Antibody Fv mutants against bacterial 5-hydroxyisourate hydrolase

Target, 5-hydroxyisourate hydrolase: MSAITTHVLDTSRGCPASGVLVVLEVGDDGGYREVGRGTTDGDGRQKGLLPPGERPLQGRYRLTFHTGAYYAALGCESFYPTVSILFEIRDPAQHHHVPLLLSPHGYTTYRGS

Starting Fv, numbered sequentially along each chain: VH: QVQLQQSGPELVRPGVSVKISCKGSGYTFTNDALHWVKQSHAESLEWIGVILPDDGRANYNQKFKDKATMTVDISSSTAYLELARLTSEDSAIYYCARLVLAENPQDYWGQGTLVTVSS VL: DIVMTQTPKFLLVSAGDKVTITCKASQSIDYALTWYQQKPGQSPKLLIYYASTRAAGVPDRFTGSGYGTDFTFTISTVQAEDLAVYFCQQFYSPNFTFGGGTKVEIK

This is the structural model for those sequences.
Amino acid sequence: MSAITTHVLDTSRGCPASGVLVVLEVGDDGGYREVGRGTTDGDGRQKGLLPPGERPLQGRYRLTFHTGAYYAALGCESFYPTVSILFEIRDPAQHHHVPLLLSPHGYTTYRGS
Amino acid sequence: QVQLQQSGPELVRPGVSVKISCKGSGYTFTNDALHWVKQSHAESLEWIGVILPDDGRANYNQKFKDKATMTVDISSSTAYLELARLTSEDSAIYYCARLVLAENPQDYWGQGTLVTVSS
Amino acid sequence: DIVMTQTPKFLLVSAGDKVTITCKASQSIDYALTWYQQKPGQSPKLLIYYASTRAAGVPDRFTGSGYGTDFTFTISTVQAEDLAVYFCQQFYSPNFTFGGGTKVEIK
């Protein structure tokens, strides 16, 4: 349904990271403008960052994960207040899945399917 | 139904310790962190700390580090808050709370445990 | 510690009025602000998470907004059952501090 999706896994706990705030922005002449947000569900997924049926334009996007607050609510110390991932949409017809493998002192992201 | 059931009121003398229990039911006890909150009066809430039941890891408000000890017993699905060397400043209602982190978050609180320190 | 300054401390309103409560953080907490309601004789109850997301089952008359240091909580059309003390709390970093509370009474 949404053209841009994510999935957050908490590798330090071996489980999905539910309740992580994720903010999507698009680049424009004045910097970055918010175009969507949501929190990850019980499976660690956010599937509705854009309104249903909305197609992204070609351009630069920034996805910000509020991982510090996630770990703080669990009583875990962590290094990153947030994790921001810049990516580019070159073909708006393609789905863009941008997952995050998360631990308190490290993360990995990649383009998924 | 998810419930957090706390132990009953405590009336104690200064200088002793008290141990409050918080029994979780209706969910998998290790799924979510448990928080402890002190309420001294209607407009005064203080965060004591949080404990993660699956490994017992805890993080404390520095103010309470020498006062409070949080533990869990997974086999009984029960969390404990021990308050040491009680003074009149410790008289308050103490809550345990569970926050379910999800797309539509939800919280569950115990009913509170009144601790009264009489001199 | 991050200091949360909550205003006003007290509101006396009529049913149907709009209620506005603010919290100011002593440093940026991004969106990591929670609003709680505590009715007389009850435990606190989560209303708003991440500054603006309503918790499960919370009526749409309760809204929140803000980012960084300045946060606003609103009851668009207050009802008799909204008599309570309202608290903000930051969960940006440990020592998760509360605001001083706002007592809302309905005349």

All structures and binding effects described here were computed, and none was measured.

1. With D to G at VH position 107, the mutant was predicted to outperform its parent, the starting design. Neither residue at this CDR-H3 position held a steady contact with the target. Elsewhere, the VH N31 backbone gained a hydrogen bond to target R13, while VH N59 lost its packing on target G75 and VH L101 its backbone hydrogen bond to target S18. Glycine may have let the loop settle differently, but the contacts gave no clear explanation. This mutant became the parent.

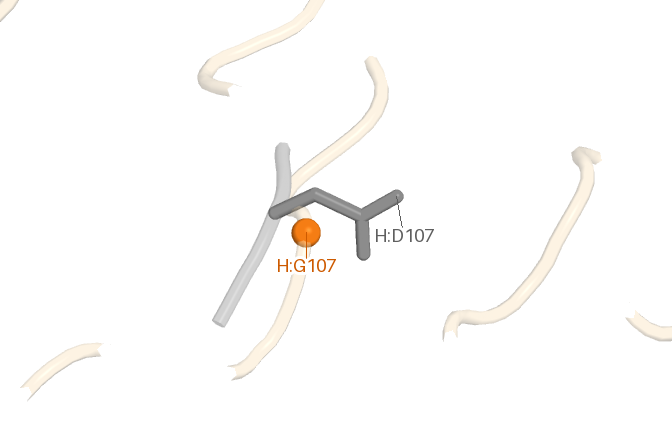
VH D107G, with no target residue near enough to draw; close-ups show the old side chain in gray, the new one in orange and target residues in blue. Dashes in these pictures mark polar contacts in a single prediction; the text follows the consensus of the predictions, so the two can differ.

2. On this prediction, Y to G at VL position 31 with F to L at VL position 91 would have made binding much weaker. In the parent, VL Y31 of CDR-L1 lay against target L21, R37 and H66 and hydrogen-bonded to R37, and VL F91 of CDR-L3 rested on target A69. The mutant could not be placed reliably. Losing both aromatic rings probably removed too much contact surface, though their shares could not be separated.

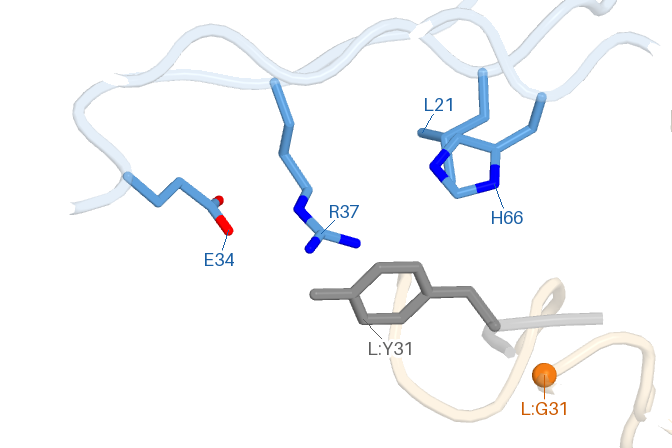
VL Y31G, with target L21, E34, R37 and H66.

3. R to Y at VH position 57 and D to R at VL position 30, placed together in the parent, shifted predicted binding very unfavorably. VH R57 of CDR-H2 had only grazed target C76, and VL D30 of CDR-L1 had only grazed target H66 and T82. No dependable complex emerged for the mutant. Such light contacts did not explain so large a loss, and either mutation could have been responsible.

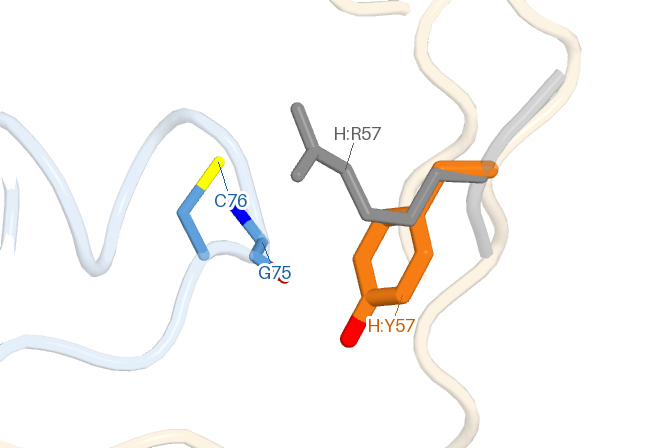
VH R57Y laid onto the parent's pose, with target G75 and C76.

4. There was reason to expect that Y to S at VL position 50 made binding much weaker. This CDR-L2 tyrosine had hydrogen-bonded to the backbone of target G19 and covered target L21 and T39, all strand residues. With serine, the binding mode became uncertain. Serine keeps a hydroxyl, but it presumably could neither reach the same backbone nor replace the ring's flat surface.

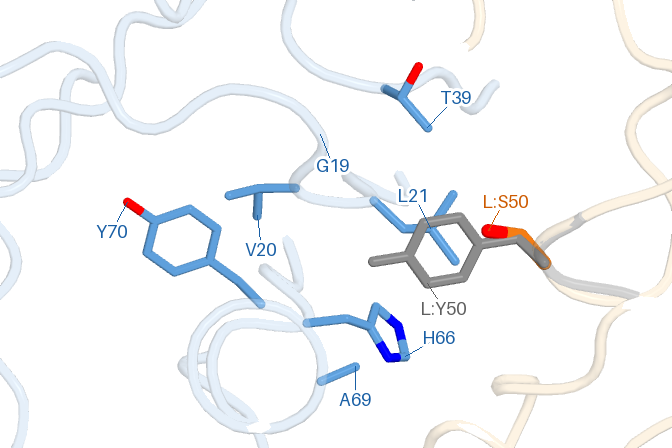
VL Y50S laid onto the parent's pose, with target residues including G19, L21 and T39.

5. L to F at VH position 101 with F to L at VL position 96 was modelled as an affinity-enhancing change. In CDR-H3, VH L101 had brushed target G19 and Y70, and the phenylalanine brushed target G19 and T39. In CDR-L3, the smaller VL L96 sat more loosely on target A72. The gains lay elsewhere: VH N59 hydrogen-bonded to the backbone of target G75, and VH V50 and L52 recovered the packing on target L74 seen in the starting design. The pair may have seated CDR-H2 better at the end of the target helix. Both mutations were carried forward.

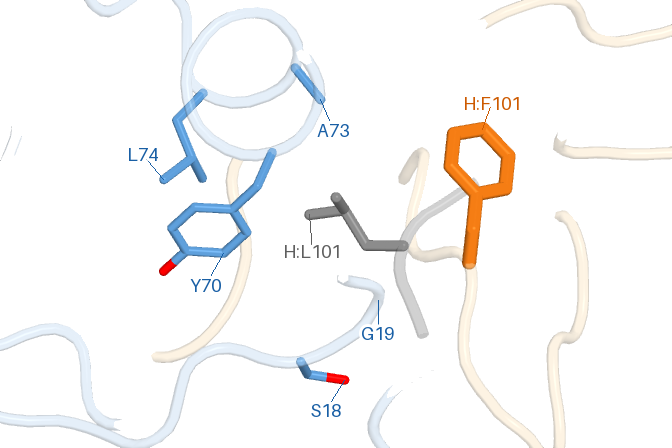
VH L101F, with target S18, G19, Y70, A73 and L74.

6. Predicted affinity following Y to R at VL position 50 turned out far lower. The tyrosine had linked target G19, L21 and T39, whereas the arginine mutant found no convincing placement. Arginine is long and can donate hydrogen bonds, but it is also flexible and charged. Together with the serine result, this suggested that the patch needed a rigid, largely nonpolar ring.

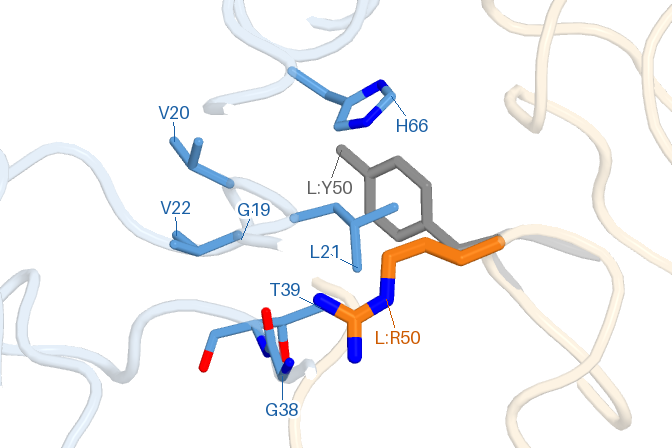
VL Y50R laid onto the parent's pose, with target residues including G19, L21 and T39.

7. The mutant with A to I at VH position 33 and A to T at VH position 102 was predicted to underperform the parent. VH I33 of CDR-H1 packed against target L74, as the alanine had. VH T102 of CDR-H3 replaced faint contacts with a backbone hydrogen bond to target T39 and packing on target D41, and VH E103 and W47 also gained contacts. However, the hydrogen bonds from VH N31 to target R13 and from VH H35 to the target A73 backbone disappeared, and VH N59 switched from the backbone of target G75 to that of L74. The added bulk of either residue may have nudged VH out of position.

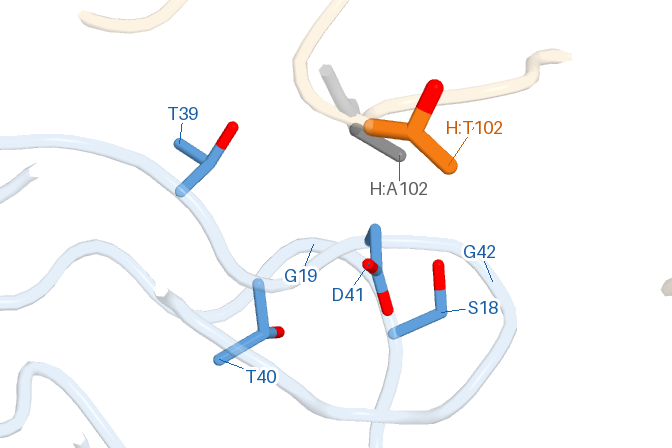
VH A102T, with target residues including T39, T40 and D41.

8. By this prediction, D to L at VL position 30 with S to L at VL position 52 would have made binding stronger. VL L30 packed against target H66, where the aspartate had only skimmed H66 and T82. In CDR-L2, VL L52 stayed at the fringe of target R37, like the serine. A nonpolar side chain against the histidine ring was a plausible source of the gain, but neither mutation was tested alone. Both joined the parent.

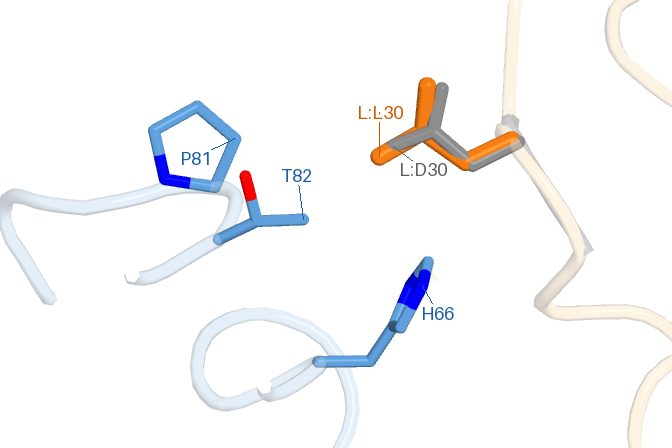
VL D30L, with target H66, P81 and T82.

9. Y to F at VL position 31 and Y to R at VL position 50, when placed in the parent, shifted computed binding very unfavorably. Phenylalanine lacked the hydroxyl with which VL Y31 could bond to target R37, and arginine removed the ring spanning target G19, L21, T39 and A69. The complex could not be modelled with confidence. Since VL R50 alone had done similar damage in mutant 6, the cost of losing the hydroxyl remained unknown.

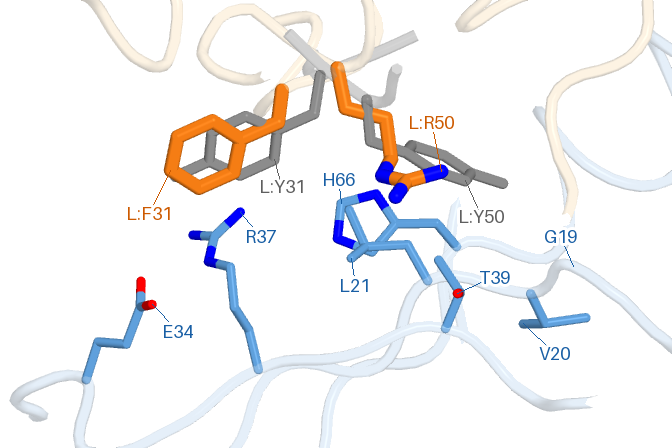
VL Y50R and Y31F, with target residues including G19, L21, R37, T39 and H66.

10. L to I at VL position 52 was expected to make binding neither appreciably stronger nor weaker. Isoleucine packed against target R37, which leucine had barely reached, while VH R57 came close to the like-charged target R13. These effects may have cancelled, or both may have been too peripheral to matter. The parent kept its leucine.

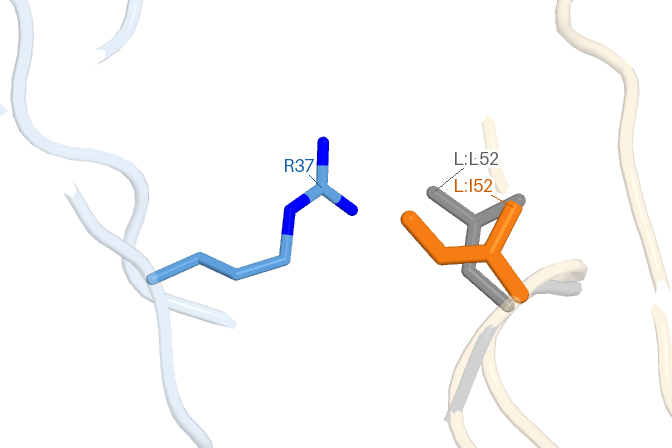
VL L52I, with target R37.

11. N to I at VH position 31 with Y to P at VL position 50 was modelled as a strongly affinity-reducing change. VH I31 of CDR-H1 made a backbone hydrogen bond to target R13, which the asparagine only grazed in this parent. VL P50 still packed against target L21 and T39, but lost the hydrogen bond to target G19 and the contact with target A69. VL Y49 also came away from target T39. The earlier results at VL position 50 made proline the likelier cause, suggesting that partial nonpolar contact could not replace tyrosine.

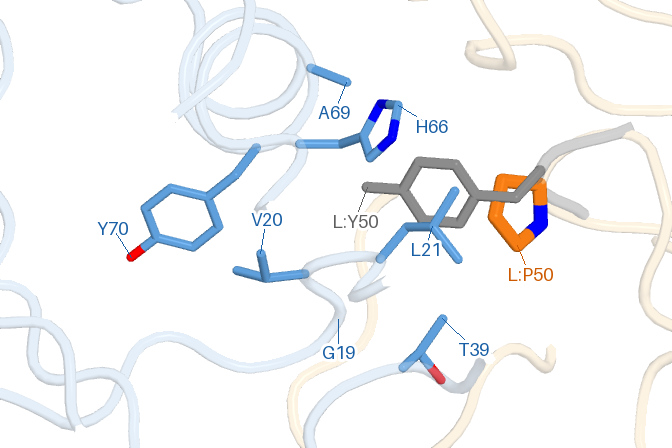
VL Y50P, with target residues including G19, L21, T39 and A69.

12. Computed affinity following F to W at VL position 91 and Y to I at VL position 92 turned out far lower. VL W91 still rested on target A69, and VL I92, like the tyrosine, made only glancing contacts around target G68 and A72. Their neighbors shifted. VL L30 gained target P81 and VL Y50 bonded to the target L21 backbone, but VL Y49, Y50 and P94 lost their packing on target T39, A69 and G75, respectively. The larger ring may have fitted poorly against the helix, although the isoleucine could also have contributed.

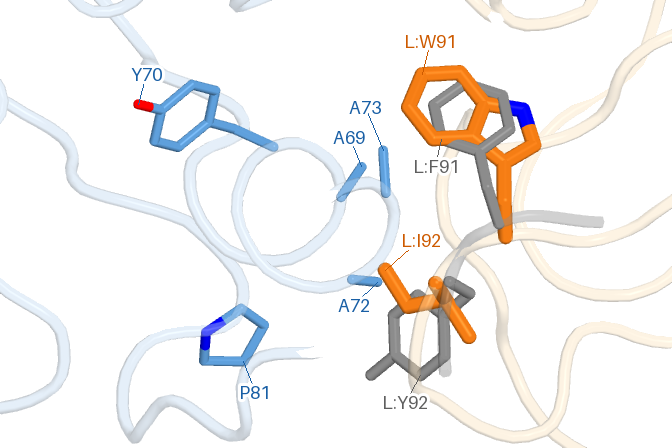
VL F91W and Y92I, with target residues including A69, A72 and P81.

13. With D to E at VH position 54, the mutant was predicted to roughly match the parent. Both acids at this CDR-H2 position formed a salt bridge with target R13. The flexible arginine, which sits in a loop, apparently accommodated either length. The aspartate was retained.

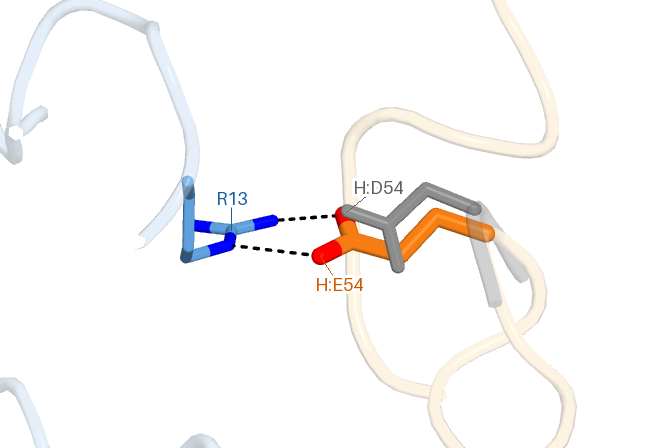
VH D54E, with target R13.

14. On this prediction, L to F at VH position 52 would have made binding weaker. Phenylalanine kept the leucine's packing on target L74 and reached target C76 as well, but nearby VH D54 lost its salt bridge with target R13. The ring probably displaced part of CDR-H2, at a cost that the extra packing did not repay.

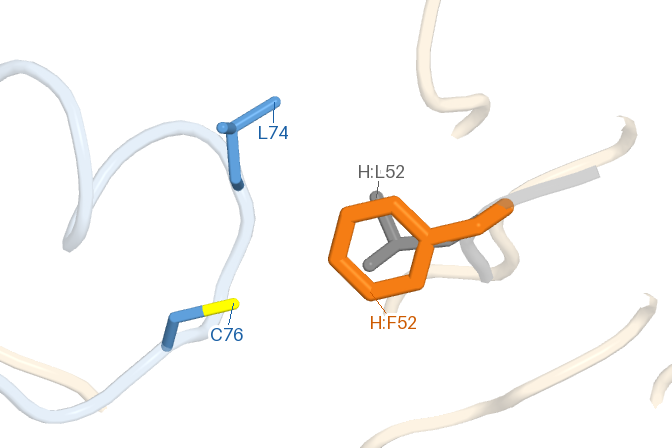
VH L52F, with target L74 and C76.

15. Y to N at VL position 31 and F to H at VL position 91, introduced together, shifted predicted binding very unfavorably. Neither new residue kept a steady contact, so the hold on target L21, R37, H66 and A69 from these positions was gone. VL Y49 also left target T39, and VL Y50 lost its hydrogen bond to target G19. As in mutant 2, the two positions changed together, and smaller, more polar residues seemed unable to stand in for the aromatic pair.

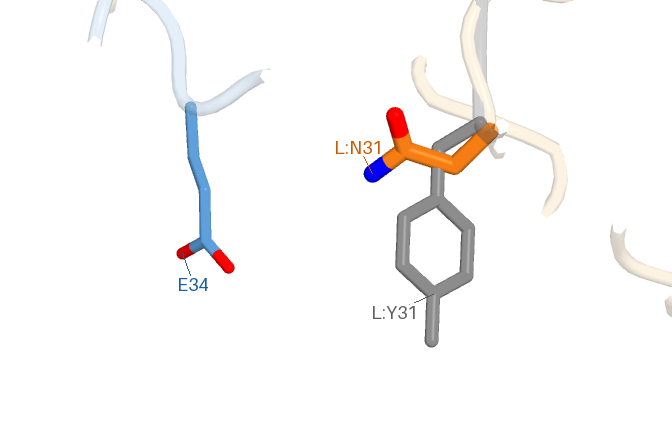
VL Y31N, with the parent laid onto the mutant's pose and target E34 drawn.

16. There was reason to expect that L to I at VH position 99 left binding about the same. This CDR-H3 leucine had only brushed target A73, and isoleucine made no lasting contact. A similar nonpolar side chain apparently served equally well in so minor a role. The parent was unchanged.

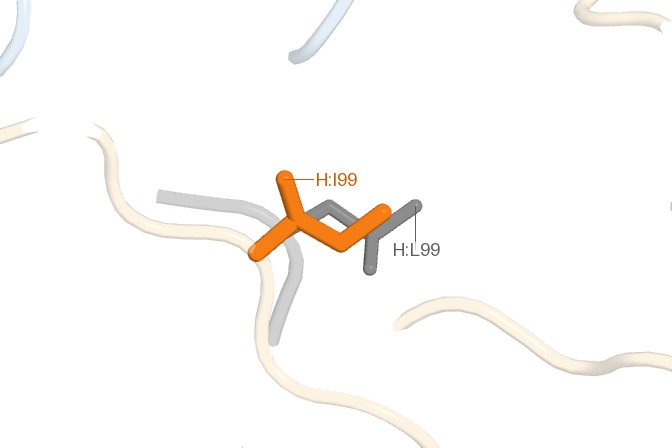
VH L99I, with no target residue near enough to draw.

17. F to T at VH position 101 was modelled as an affinity-reducing change. Phenylalanine had lightly touched target G19, T39 and A73. Threonine held none of these, although VH V100 gained packing on target A73. The ring may have helped fill the space between the target's strand and helix, but its contacts were too slight to establish this.

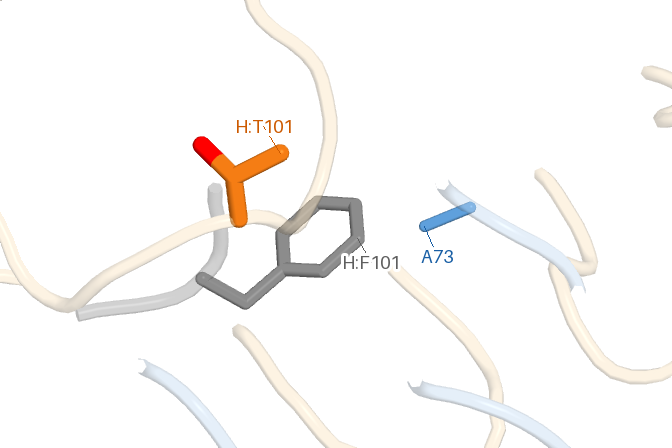
VH F101T, with target A73.

The best design was mutant 8, which carried VH D107G and L101F and VL D30L, S52L and F96L. It had a confidently modelled interface and was predicted to bind far better than the starting design.

Final Fv: VH: QVQLQQSGPELVRPGVSVKISCKGSGYTFTNDALHWVKQSHAESLEWIGVILPDDGRANYNQKFKDKATMTVDISSSTAYLELARLTSEDSAIYYCARLVFAENPQGYWGQGTLVTVSS VL: DIVMTQTPKFLLVSAGDKVTITCKASQSILYALTWYQQKPGQSPKLLIYYALTRAAGVPDRFTGSGYGTDFTFTISTVQAEDLAVYFCQQFYSPNLTFGGGTKVEIK

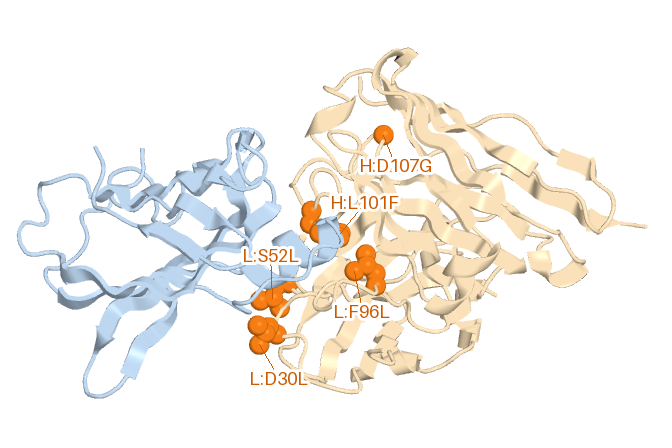
The final complex, with the target in pale blue, the Fv in pale orange and side chains that differ from the start as orange spheres.

The predictions favored aromatic VL residues over the target's strands and the adjoining helix. The clearest case was tyrosine at VL 50, covering target L21, T39 and A69 and hydrogen-bonding to the G19 backbone, with framework VL Y49 beside it on T39. They also favored keeping VL Y31 on target L21, R37 and H66 and VL F91 on target A69, although neither was mutated alone. The best design added a nonpolar VL L30 against target H66 and placed VL P94 against target A72, G75 and E77.

In VH, they favored small or medium aliphatic residues (A33, V50 and L52) around target L74, with H35 and N59 hydrogen-bonding to the backbone of target A73 and G75. An acid of either length at VH 54 suited target R13. In CDR-H3, phenylalanine was preferred to threonine at VH 101, and glycine to aspartate at VH 107. Leucine and isoleucine were interchangeable at VH 99 and VL 52.

The main things to avoid were replacing the VL aromatics with small, polar or charged residues, and adding bulk around target L74 or A69, where larger side chains kept their own contacts while their neighbors lost others.